# Antibody Fv design against a disulfide bond formation protein

The target was the disulfide bond formation protein of Brevibacillus choshinensis.

Target sequence: SSQDSKIVYVFSDSCGYCQTFRPTLETVLQEYPQTSVERLDIREERDLKEALRLGAEATPTIFVVRDGTVMDKLEGDVAEAVLRSFFQKKS

Starting Fv, numbered sequentially along each chain: VH: QVQLVQSGAEVKKPGSSVKVSCKASGGTFSGHGISWVRQAPGQGLEYLGYILISIGYTNYNEKFKGRVTITADKSTSTAYMELSSLRSEDTAVYYCARFPPFFGVDDDEKDVWGQGTMVTVSS VL: DVVMTQSPLSLPVTLGQPASISCRSSQSLQFSKGGSFLNWFQQRPGQSPRRLIYKASDRDSGVPDRFSGSGSGTDFTLKISRVEAEDVGVYYCMQNRISSLTFGQGTKLEIK

Predicted complex (target, then binder):
């Protein structure tokens, strides 16, 4: 079910694409209040290790993870419509 | 400000190995790492690999995977590049550099390059 | 691997005149909203390289505004609006979209 999946958001506040993406992400997340989001700041060693384990290659990156397995990945500061479509597929 | 100081020039025989050091001072490597790039005489730049010193994560150019080993000593802020089974075409200046890897953390940070280490491979 | 192709490889320029260097990648370097993982480096004679441009068009601090970068996707350009004697050297594009970083062949700029 959708409740068994989580969203993992890989970012850095020092990343210009992430700064541009933040309002887009916040806007779309308001439409999915039931969605659990884990945030990985790659400036922190622990978060960087986890991001690399999940297969992150750029920031920002969003993963859909189910039972520890990456089910889907979205890279970049994508437009709201693209992000909404991604979240709709998850649910 | 970050500075990168490399070990001195080396003359090596074919079939041997070389290990070049790169010591960082004046900063931290959190979220960044050390890349290794070489330049044969009169030629362009060629990427060898990089290491994120804080966590030991490495990435290698596949061309050199199996011959290049990149390591770090976190306590001394020093990275090392070892190239084995040397051939004459490995004669080059070897640079270490700090610039953003494919993870664009702090893309606007200034790159820093070591002074280069000449490695000459001759019989 | 992403192949980076520069042209021209040799660029003699009259002092004070403009210069333009092309770089083409074998794959798109686009990162969504118009950013590109494309960098330009300068290597003056006898010196280590230094970065001039990142994200295809953003100048590093301390880089004169006569240097500008443009392009997106697979086609990129570095321009020098008015070449000065200190601009002599070799210019490289480099992609950092894919973790195995690759450089173009280099363009040697010289004063004729």
């Amino acid at each position: 079910s959708s409740q068994d999946s989580k969203i993992v958001y890989v970012f850095s506040d020092s990343c210009g694409y992430c700064q541009t993406f933040r309002p887009t992400l916040e806007t779309v997340l308001q439409e999915y209040p039931q969605t659990s989001v884990e945030r990985l700041d790659i400036r922190e060693e622990r978060d960087l290790k986890e991001a690399l384990r999940l297969g992150a290659e750029a920031t920002p990156t969003i993963f859909v993870v189910r039972d520890g397995t990456v089910m889907d990945k979205l890279e970049g500061d994508v437009a709201e419509a693209v992000l909404r479509s991604f979240f709709q597929k998850k649910s | 400000q970050v500075q990168l100081v490399q070990s001195g020039a080396e003359v090596k025989k074919p079939g041997s190995s070389v290990k070049v050091s790169c010591k960082a001072s004046g900063g931290t490597f959190s979220g960044h790492g050390i890349s290794w790039v070489r330049q044969a005489p009169g030629q362009g730049l060629e990427y060898l690999g990089y290491i994120l010193i804080s966590i030991g994560y490495t990435n290698y150019n596949e061309k050199f995977k199996g011959r290049v080993t990149i390591t770090a000593d976190k306590s001394t802020s020093t990275a090392y590049m070892e190239l084995s089974s040397l051939r004459s075409e490995d004669t080059a200046v070897y640079y270490c550099a700090r610039f953003p890897p494919f993870f664009g953390v702090d893309d606007d940070e200034k790159d820093v390059w070591g002074q280069g280490t000449m490695v000459t491979v001759s019989s | 691997d992403v192949v980076m192709t520069q042209s021209p490889l040799s660029l003699p320029v009259t002092l004070g005149q403009p210069a333009s260097i092309s770089c083409r990648s074998s794959q798109s370097l686009q990162f969504s909203k118009g950013g590109s993982f494309l960098n330009w480096f300068q290597q003056r004679p006898g010196q280590s390289p230094r970065r001039l441009i990142y994200k295809a068009s953003d100048r590093d601090s301390g880089v004169p505004d006569r240097f500008s970068g443009s392009g997106s996707g697979t086609d990129f350009t570095l321009k020098i609006s008015r070449v000065e004697a200190e601009d002599v050297g070799v210019y490289y594009c480099m992609q950092n979209r894919i973790s195995s970083l690759t450089f173009g062949q280099g363009t040697k700029l010289e004063i004729k």

All structures and binding effects came from computation, not experiment.

1. The first step put aspartate in place of VL Gly35, tyrosine in place of VL Phe37, proline in place of VL Ser100 and phenylalanine in place of VL Leu101. VL Phe37 had rested against target Tyr17, which VL Gly35 grazed; the others had no stable contact. Modeling suggested that the binder lost affinity, so the starting Fv remained the working design. No reliable pose emerged to explain the loss.

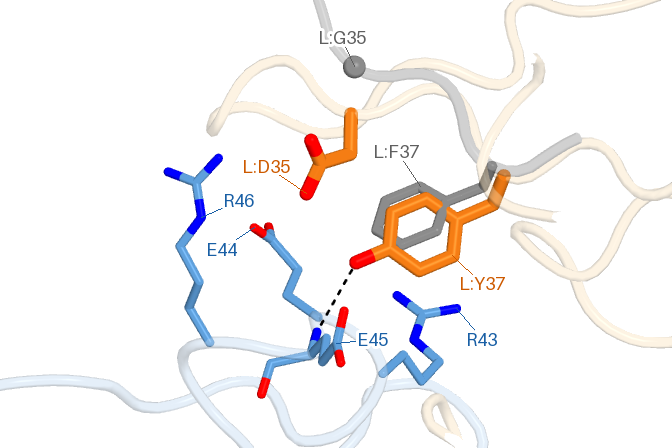
VL Tyr37 and Asp35 (orange) and the old side chains (gray) are shown with target Arg43 to Arg46 (blue), the old binder overlaid on the new pose. In every panel, a dashed line is a polar contact in that particular model; only those that persist from model to model count as bonds in the text.

2. Valine went in place of VL Lys55, which had lain against target Tyr17. The variant was predicted to bind about as well as the working design and was set aside. Valine hardly reached the ring, but the VL Gly34 backbone gained a hydrogen bond to that tyrosine, perhaps compensating.

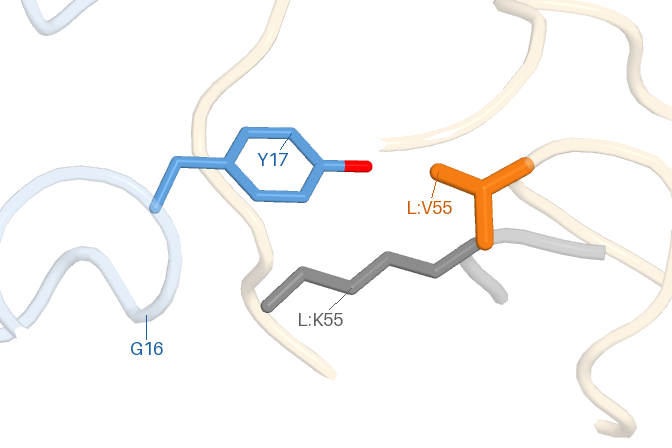
Valine in place of VL Lys55 is shown with target Gly16 and Tyr17.

3. Histidine went in place of VH Phe102, which had packed against target Glu57. Predicted affinity decreased relative to the working design. The pose was uncertain, but this lone replacement suggested that the site preferred a larger, nonpolar ring.

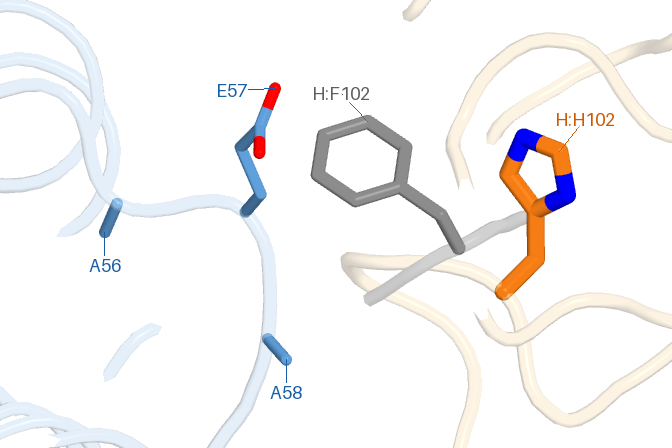
Histidine in place of VH Phe102 is shown with target Ala56, Glu57 and Ala58.

4. Methionine went in place of VH Phe99, proline in place of VH Phe103 and glycine in place of VL Lys33. The first had no stable contact, the second covered target Ile42, Leu52 and Ala56 to Ala58, and the third met target Asp77. Computed affinity was compromised. Without a dependable pose, the cause stayed unclear.

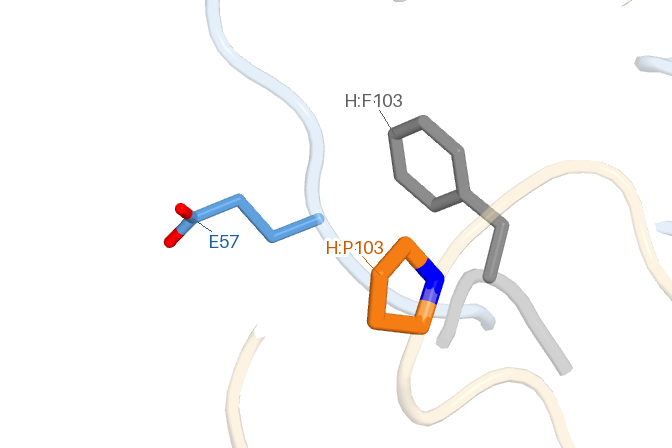
Proline in place of VH Phe103 is shown with target Glu57, the old binder overlaid on the new pose.

5. Glycine alone went in place of VL Lys33, the neighbor of target Asp77. The variant was predicted to bind tighter and became the working design. Glycine scarcely touched the aspartate, but VL Ser32 gained a hydrogen bond to the target Glu75 backbone, and VL Phe37 moved from target Tyr17 to Ala58. Freedom for the loop to settle may have mattered more than a positive charge beside an acid.

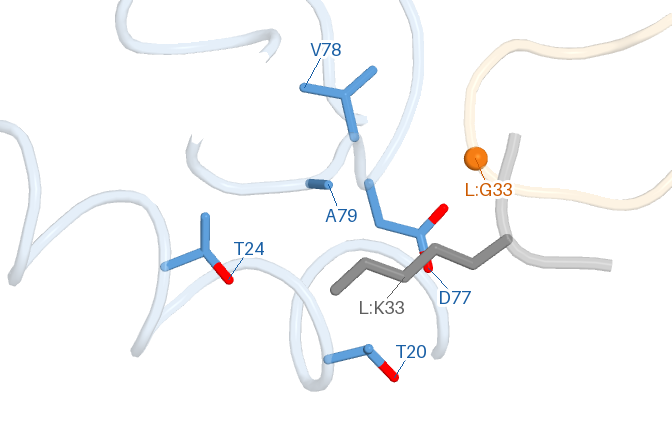
Glycine in place of VL Lys33 is shown with target Asp77, Val78 and Ala79.

6. This step put lysine in place of VL Phe31, phenylalanine in place of VL Gly34 and histidine in place of VL Arg97. On the target, the old ring had covered Tyr17, Ala58, Glu75 and Gly76, the glycine backbone had bonded to Tyr17, and the arginine had paired with Glu75. Modeling suggested that affinity was retained, and the working design stood. In a shifted pose, VL Phe34 took over the patch and VL Lys31 the salt bridge, apparently supplying the same chemistry from new positions.

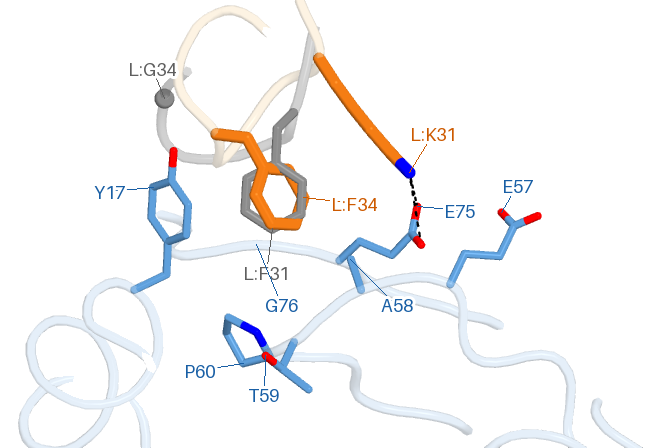
The replacements VL Lys31 and Phe34 are shown with target Tyr17, Ala58, Glu75 and Gly76.

7. Isoleucine went in place of VH Ser54, valine in place of VH Ile55 and proline in place of VL Ser100. VH Ile55 had packed against the target helix at Glu45, Leu48 and Lys49, VH Ser54 had brushed it, and VL Ser100 had no lasting contact. The variant was expected to bind far less avidly. No trustworthy pose explained this, although the proline had also featured in the loss at step 1.

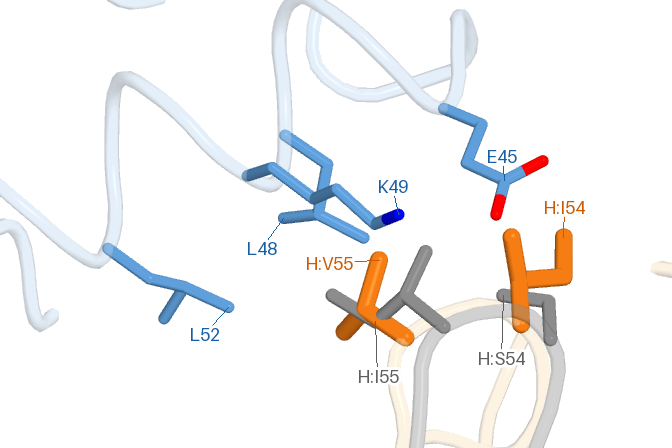
The replacements VH Ile54 and Val55 are shown with target Glu45, Leu48, Lys49 and Leu52.

8. In VH, asparagine went in place of Ser30, valine in place of Ile55 and methionine in place of Phe99. Only the isoleucine had engaged the target, along that helix. Predicted affinity matched that of the working design, which was kept. Valine preserved the helix contacts. Gains elsewhere, including a salt bridge from VH Lys74 to target Glu45, may have offset losses at target Ala58 and Thr59.

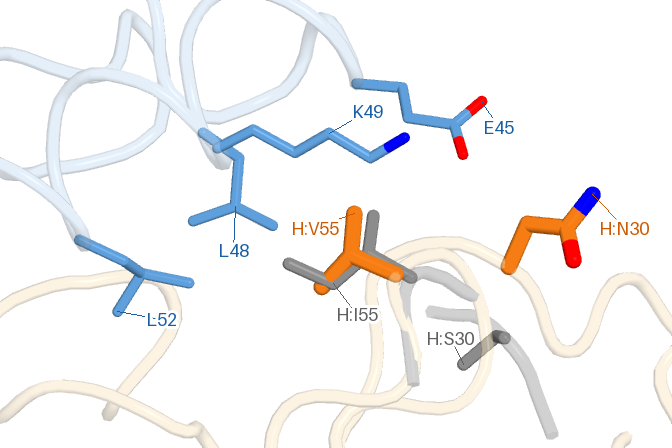
The replacements VH Val55 and Asn30 are shown with target Glu45, Leu48 and Lys49.

9. VH received alanine in place of Gly33, leucine in place of Ser54, alanine in place of Val105 and glycine in place of Asp108. The valine had touched target Ser12, Ile42 and Thr59, the serine had skimmed the helix, and the others lacked steady contacts. Computed affinity was probably compromised. The VH Ala105 backbone bonded to target Ser12, Cys15 and Thr59, but lost contacts, including those from VL to target Tyr17 and Glu75, may have outweighed this.

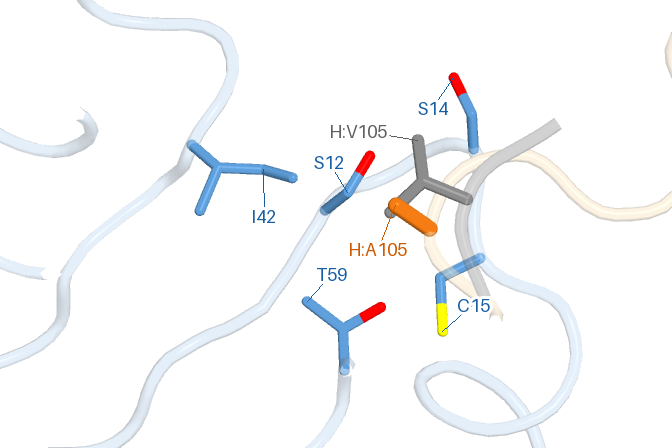
Alanine in place of VH Val105 is shown with target Ser12, Cys15, Ile42 and Thr59.

10. VH received proline in place of Ile53, valine in place of Ile55, proline in place of Phe103 and alanine in place of Val105. VH Phe103 had touched target Tyr17 and Ala58 and bonded, backbone to backbone, with target Glu57 and Thr59. VH Ile55 and Val105 had packed as before, while VH Ile53 had no steady partner. The variant and the working design were predicted to bind about equally, so nothing was carried forward. VH Pro103, lacking an amide hydrogen, kept only the bond to target Thr59; a bond from the VH Ala105 backbone to the same threonine possibly helped compensate.

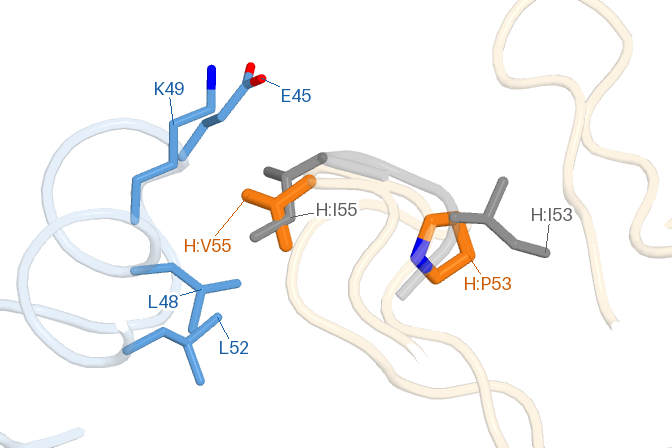
The replacements VH Val55 and Pro53 are shown with target Leu48, Lys49 and Leu52.

11. Leucine went in place of VH Phe103, glutamine in place of VL Phe31, asparagine in place of VL Gly33 and tyrosine in place of VL Gly34. Both phenylalanines had contacted target Tyr17 and Ala58, and the glycines had lain by target Asp77 and Tyr17, respectively. Modeling suggested a large loss of affinity and gave no reliable pose. Removing both rings while crowding a flexible loop was a plausible cause.

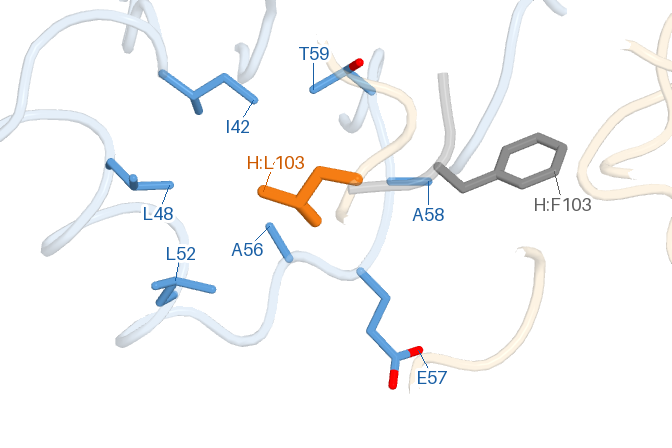
Leucine in place of VH Phe103 is shown with target Ile42, Leu52 and Ala56 to Thr59.

12. Leucine went in place of VH Gly104, valine in place of VL Ser32 and tyrosine in place of VL Ile98. On the target, the glycine had skimmed Ser14 to Tyr17 and Thr59, the serine had bonded to the Glu75 and Asp77 backbones, and the isoleucine had grazed Glu57. The variant was expected to bind less avidly. VL Val32 kept only the bond to target Asp77 and touched target Val78. VH Leu104 reached target Ile42 as VH Phe102 lost it, suggesting that added bulk rearranged the loop.

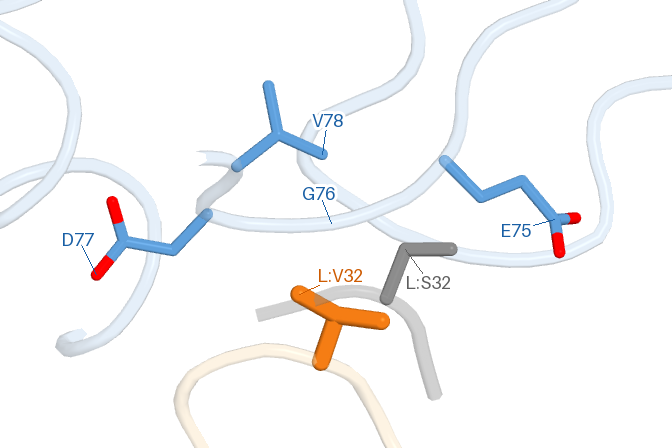
Valine in place of VL Ser32 is shown with target Glu75 to Val78.

13. This step put phenylalanine in place of VH Tyr57, isoleucine in place of VH Gly104 and lysine in place of VL Ser32. The tyrosine had leaned on target Leu52; the others had sat as in step 12. Predicted affinity decreased sharply, with no dependable pose. Bulk at VH position 104 was again a suspect, though it was not isolated.

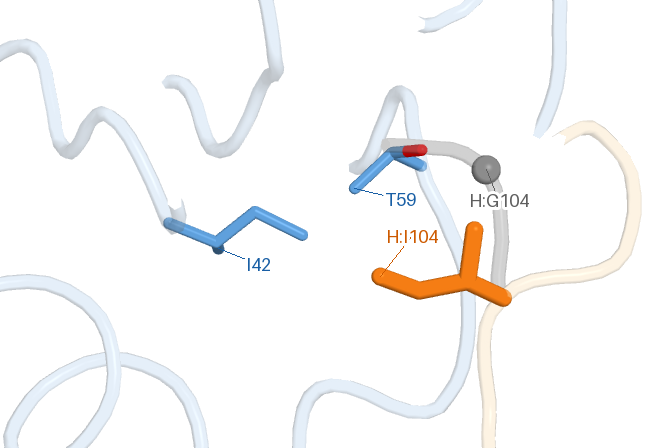
Isoleucine in place of VH Gly104 is shown with target Ile42 and Thr59, the old binder overlaid on the new pose.

14. Glutamine went in place of VH Asp106, which had only brushed target Ser14. Computed affinity was severely compromised, and the pose became uncertain. So slight a contact did not explain the loss; the aspartate's charge or shorter reach may have supported the loop's shape.

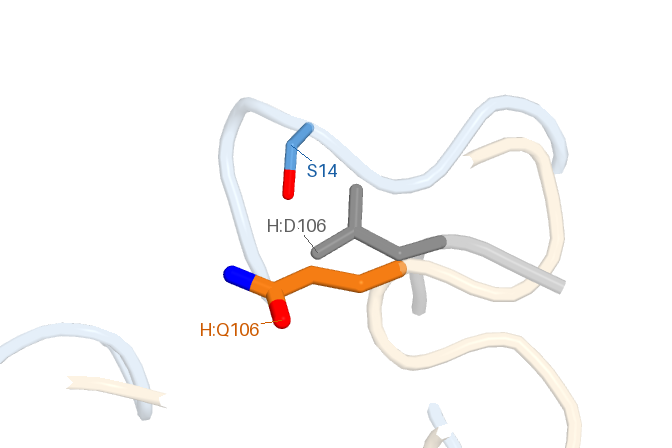
Glutamine in place of VH Asp106 is shown with target Ser14.

15. Valine went in place of VH Ile55, proline in place of VH Phe103, alanine in place of VH Val105 and aspartate in place of VL Gly35. The VH residues had engaged the target helix and the region around target Thr59, while the glycine had grazed target Tyr17. The variant was predicted to bind tighter and became the working design. The VH Pro103 and Ala105 backbones bonded to target Thr59, VH Lys74 paired with target Glu45, and VL Asp35 packed against and hydrogen-bonded to target Tyr17. Step 10 had shared the three VH replacements, so adding VL Asp35, retaining VH Ile53, or both likely made the difference.

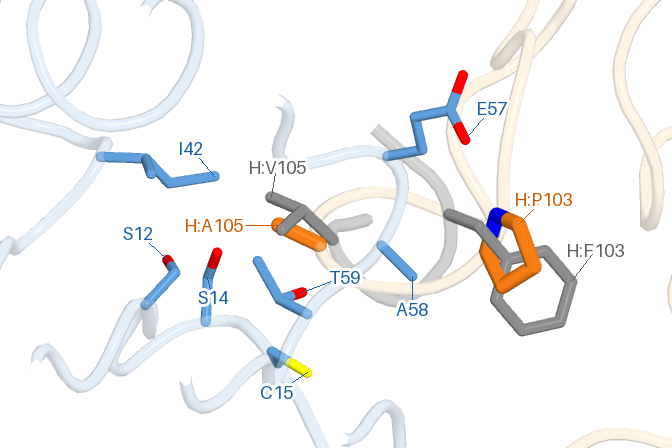
The replacements VH Ala105 and Pro103 are shown with target Ser12, Ile42, Ala58 and Thr59.

16. Valine went in place of VH Ala105, glycine in place of VL Asp35, tyrosine in place of VL Phe37 and proline in place of VL Ile98. The alanine had bonded to target Thr59, the aspartate and phenylalanine had held target Tyr17, and the isoleucine had no steady contact. Modeling suggested that the binder lost affinity. In a shifted pose, VH Val105, VL Tyr37 and VL Pro98 met target Ile42, Ala58 and Glu57, respectively, and the VL Gly35 backbone bonded to target Tyr17. These apparently failed to repay the lost tyrosine packing, threonine bond and VH Lys74 salt bridge.

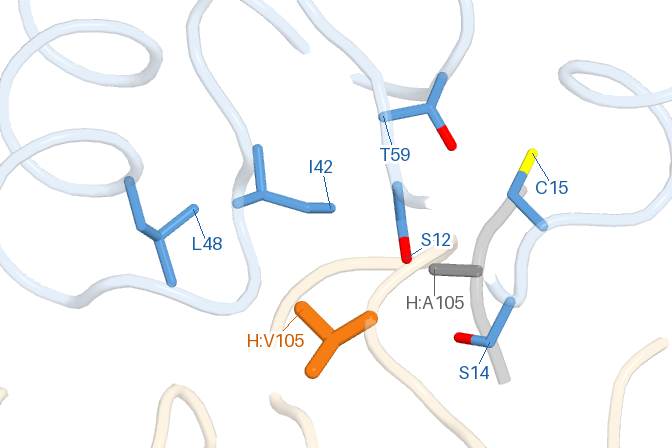
Valine in place of VH Ala105 is shown with target Ile42, Leu48 and Thr59.

17. Phenylalanine went in place of VH Leu52, tyrosine in place of VH Asn59 and alanine in place of VL Ser32. The leucine had touched the target's own Leu52, the asparagine had no stable partner, and the serine had met target Tyr17 and Gly76 and bonded to the target Asp77 backbone. Predicted affinity increased, and all three replacements were kept. VH Phe52 spanned target Leu48 and Leu52, VL Ala32 lay against target Gly76 and Asp77, and VH Tyr59 made no steady contact. Fuller burial of the helix's leucines was a plausible reason, though no replacement was tested alone.

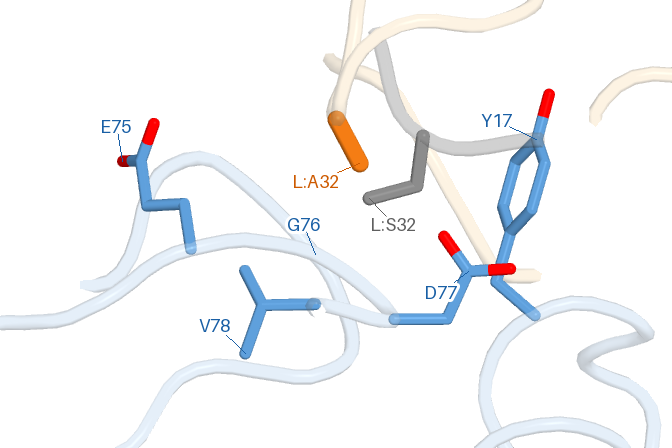
Alanine in place of VL Ser32 is shown with target Tyr17, Gly76 and Asp77.

The best design combined steps 5, 15 and 17. It was predicted to bind far better than the starting Fv, with moderate confidence in its modeled interface.

Final Fv: VH: QVQLVQSGAEVKKPGSSVKVSCKASGGTFSGHGISWVRQAPGQGLEYLGYIFISVGYTYYNEKFKGRVTITADKSTSTAYMELSSLRSEDTAVYYCARFPPFPGADDDEKDVWGQGTMVTVSS VL: DVVMTQSPLSLPVTLGQPASISCRSSQSLQFAGGDSFLNWFQQRPGQSPRRLIYKASDRDSGVPDRFSGSGSGTDFTLKISRVEAEDVGVYYCMQNRISSLTFGQGTKLEIK

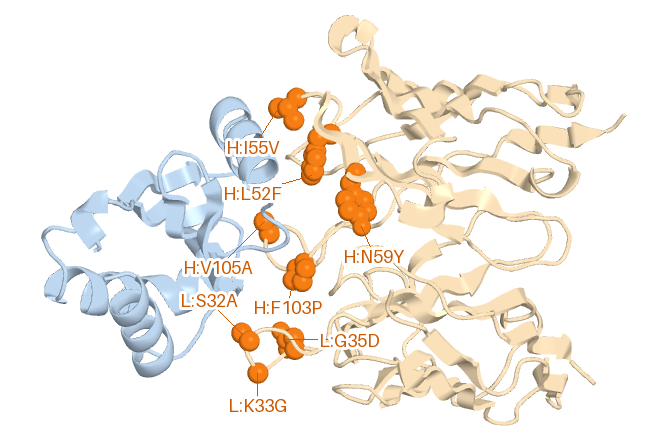
The final complex is shown with the target pale blue, the binder pale orange and the side chains that differ from the start as orange spheres.

Along the target helix, the predictions favored hydrophobic cover from VH Phe52, Val55 and Tyr57, with a positive charge, VH Lys74, opposite target Glu45. At the target loop from Glu57 to Thr59, they favored a nonpolar ring at VH 102 and compact residues at VH 103 and 105 that bonded through their backbones, followed by VH Asp106 beside target Ser14. Around target Tyr17, they favored the rings of VL Phe31 and Phe37 and a hydrogen bond from VL Asp35. Target Glu75 was suited by a positive partner such as VL Arg97, and target Gly76 and Asp77 by small residues at VL 32 and 33.

The predictions argued most directly against histidine at VH 102 and glutamine at VH 106, each tested alone. Bulky residues at VH 54 or 104, tyrosine at VL 37 and proline at VL 100 appeared only in variants predicted, with varying certainty, to bind more weakly, but always alongside other replacements.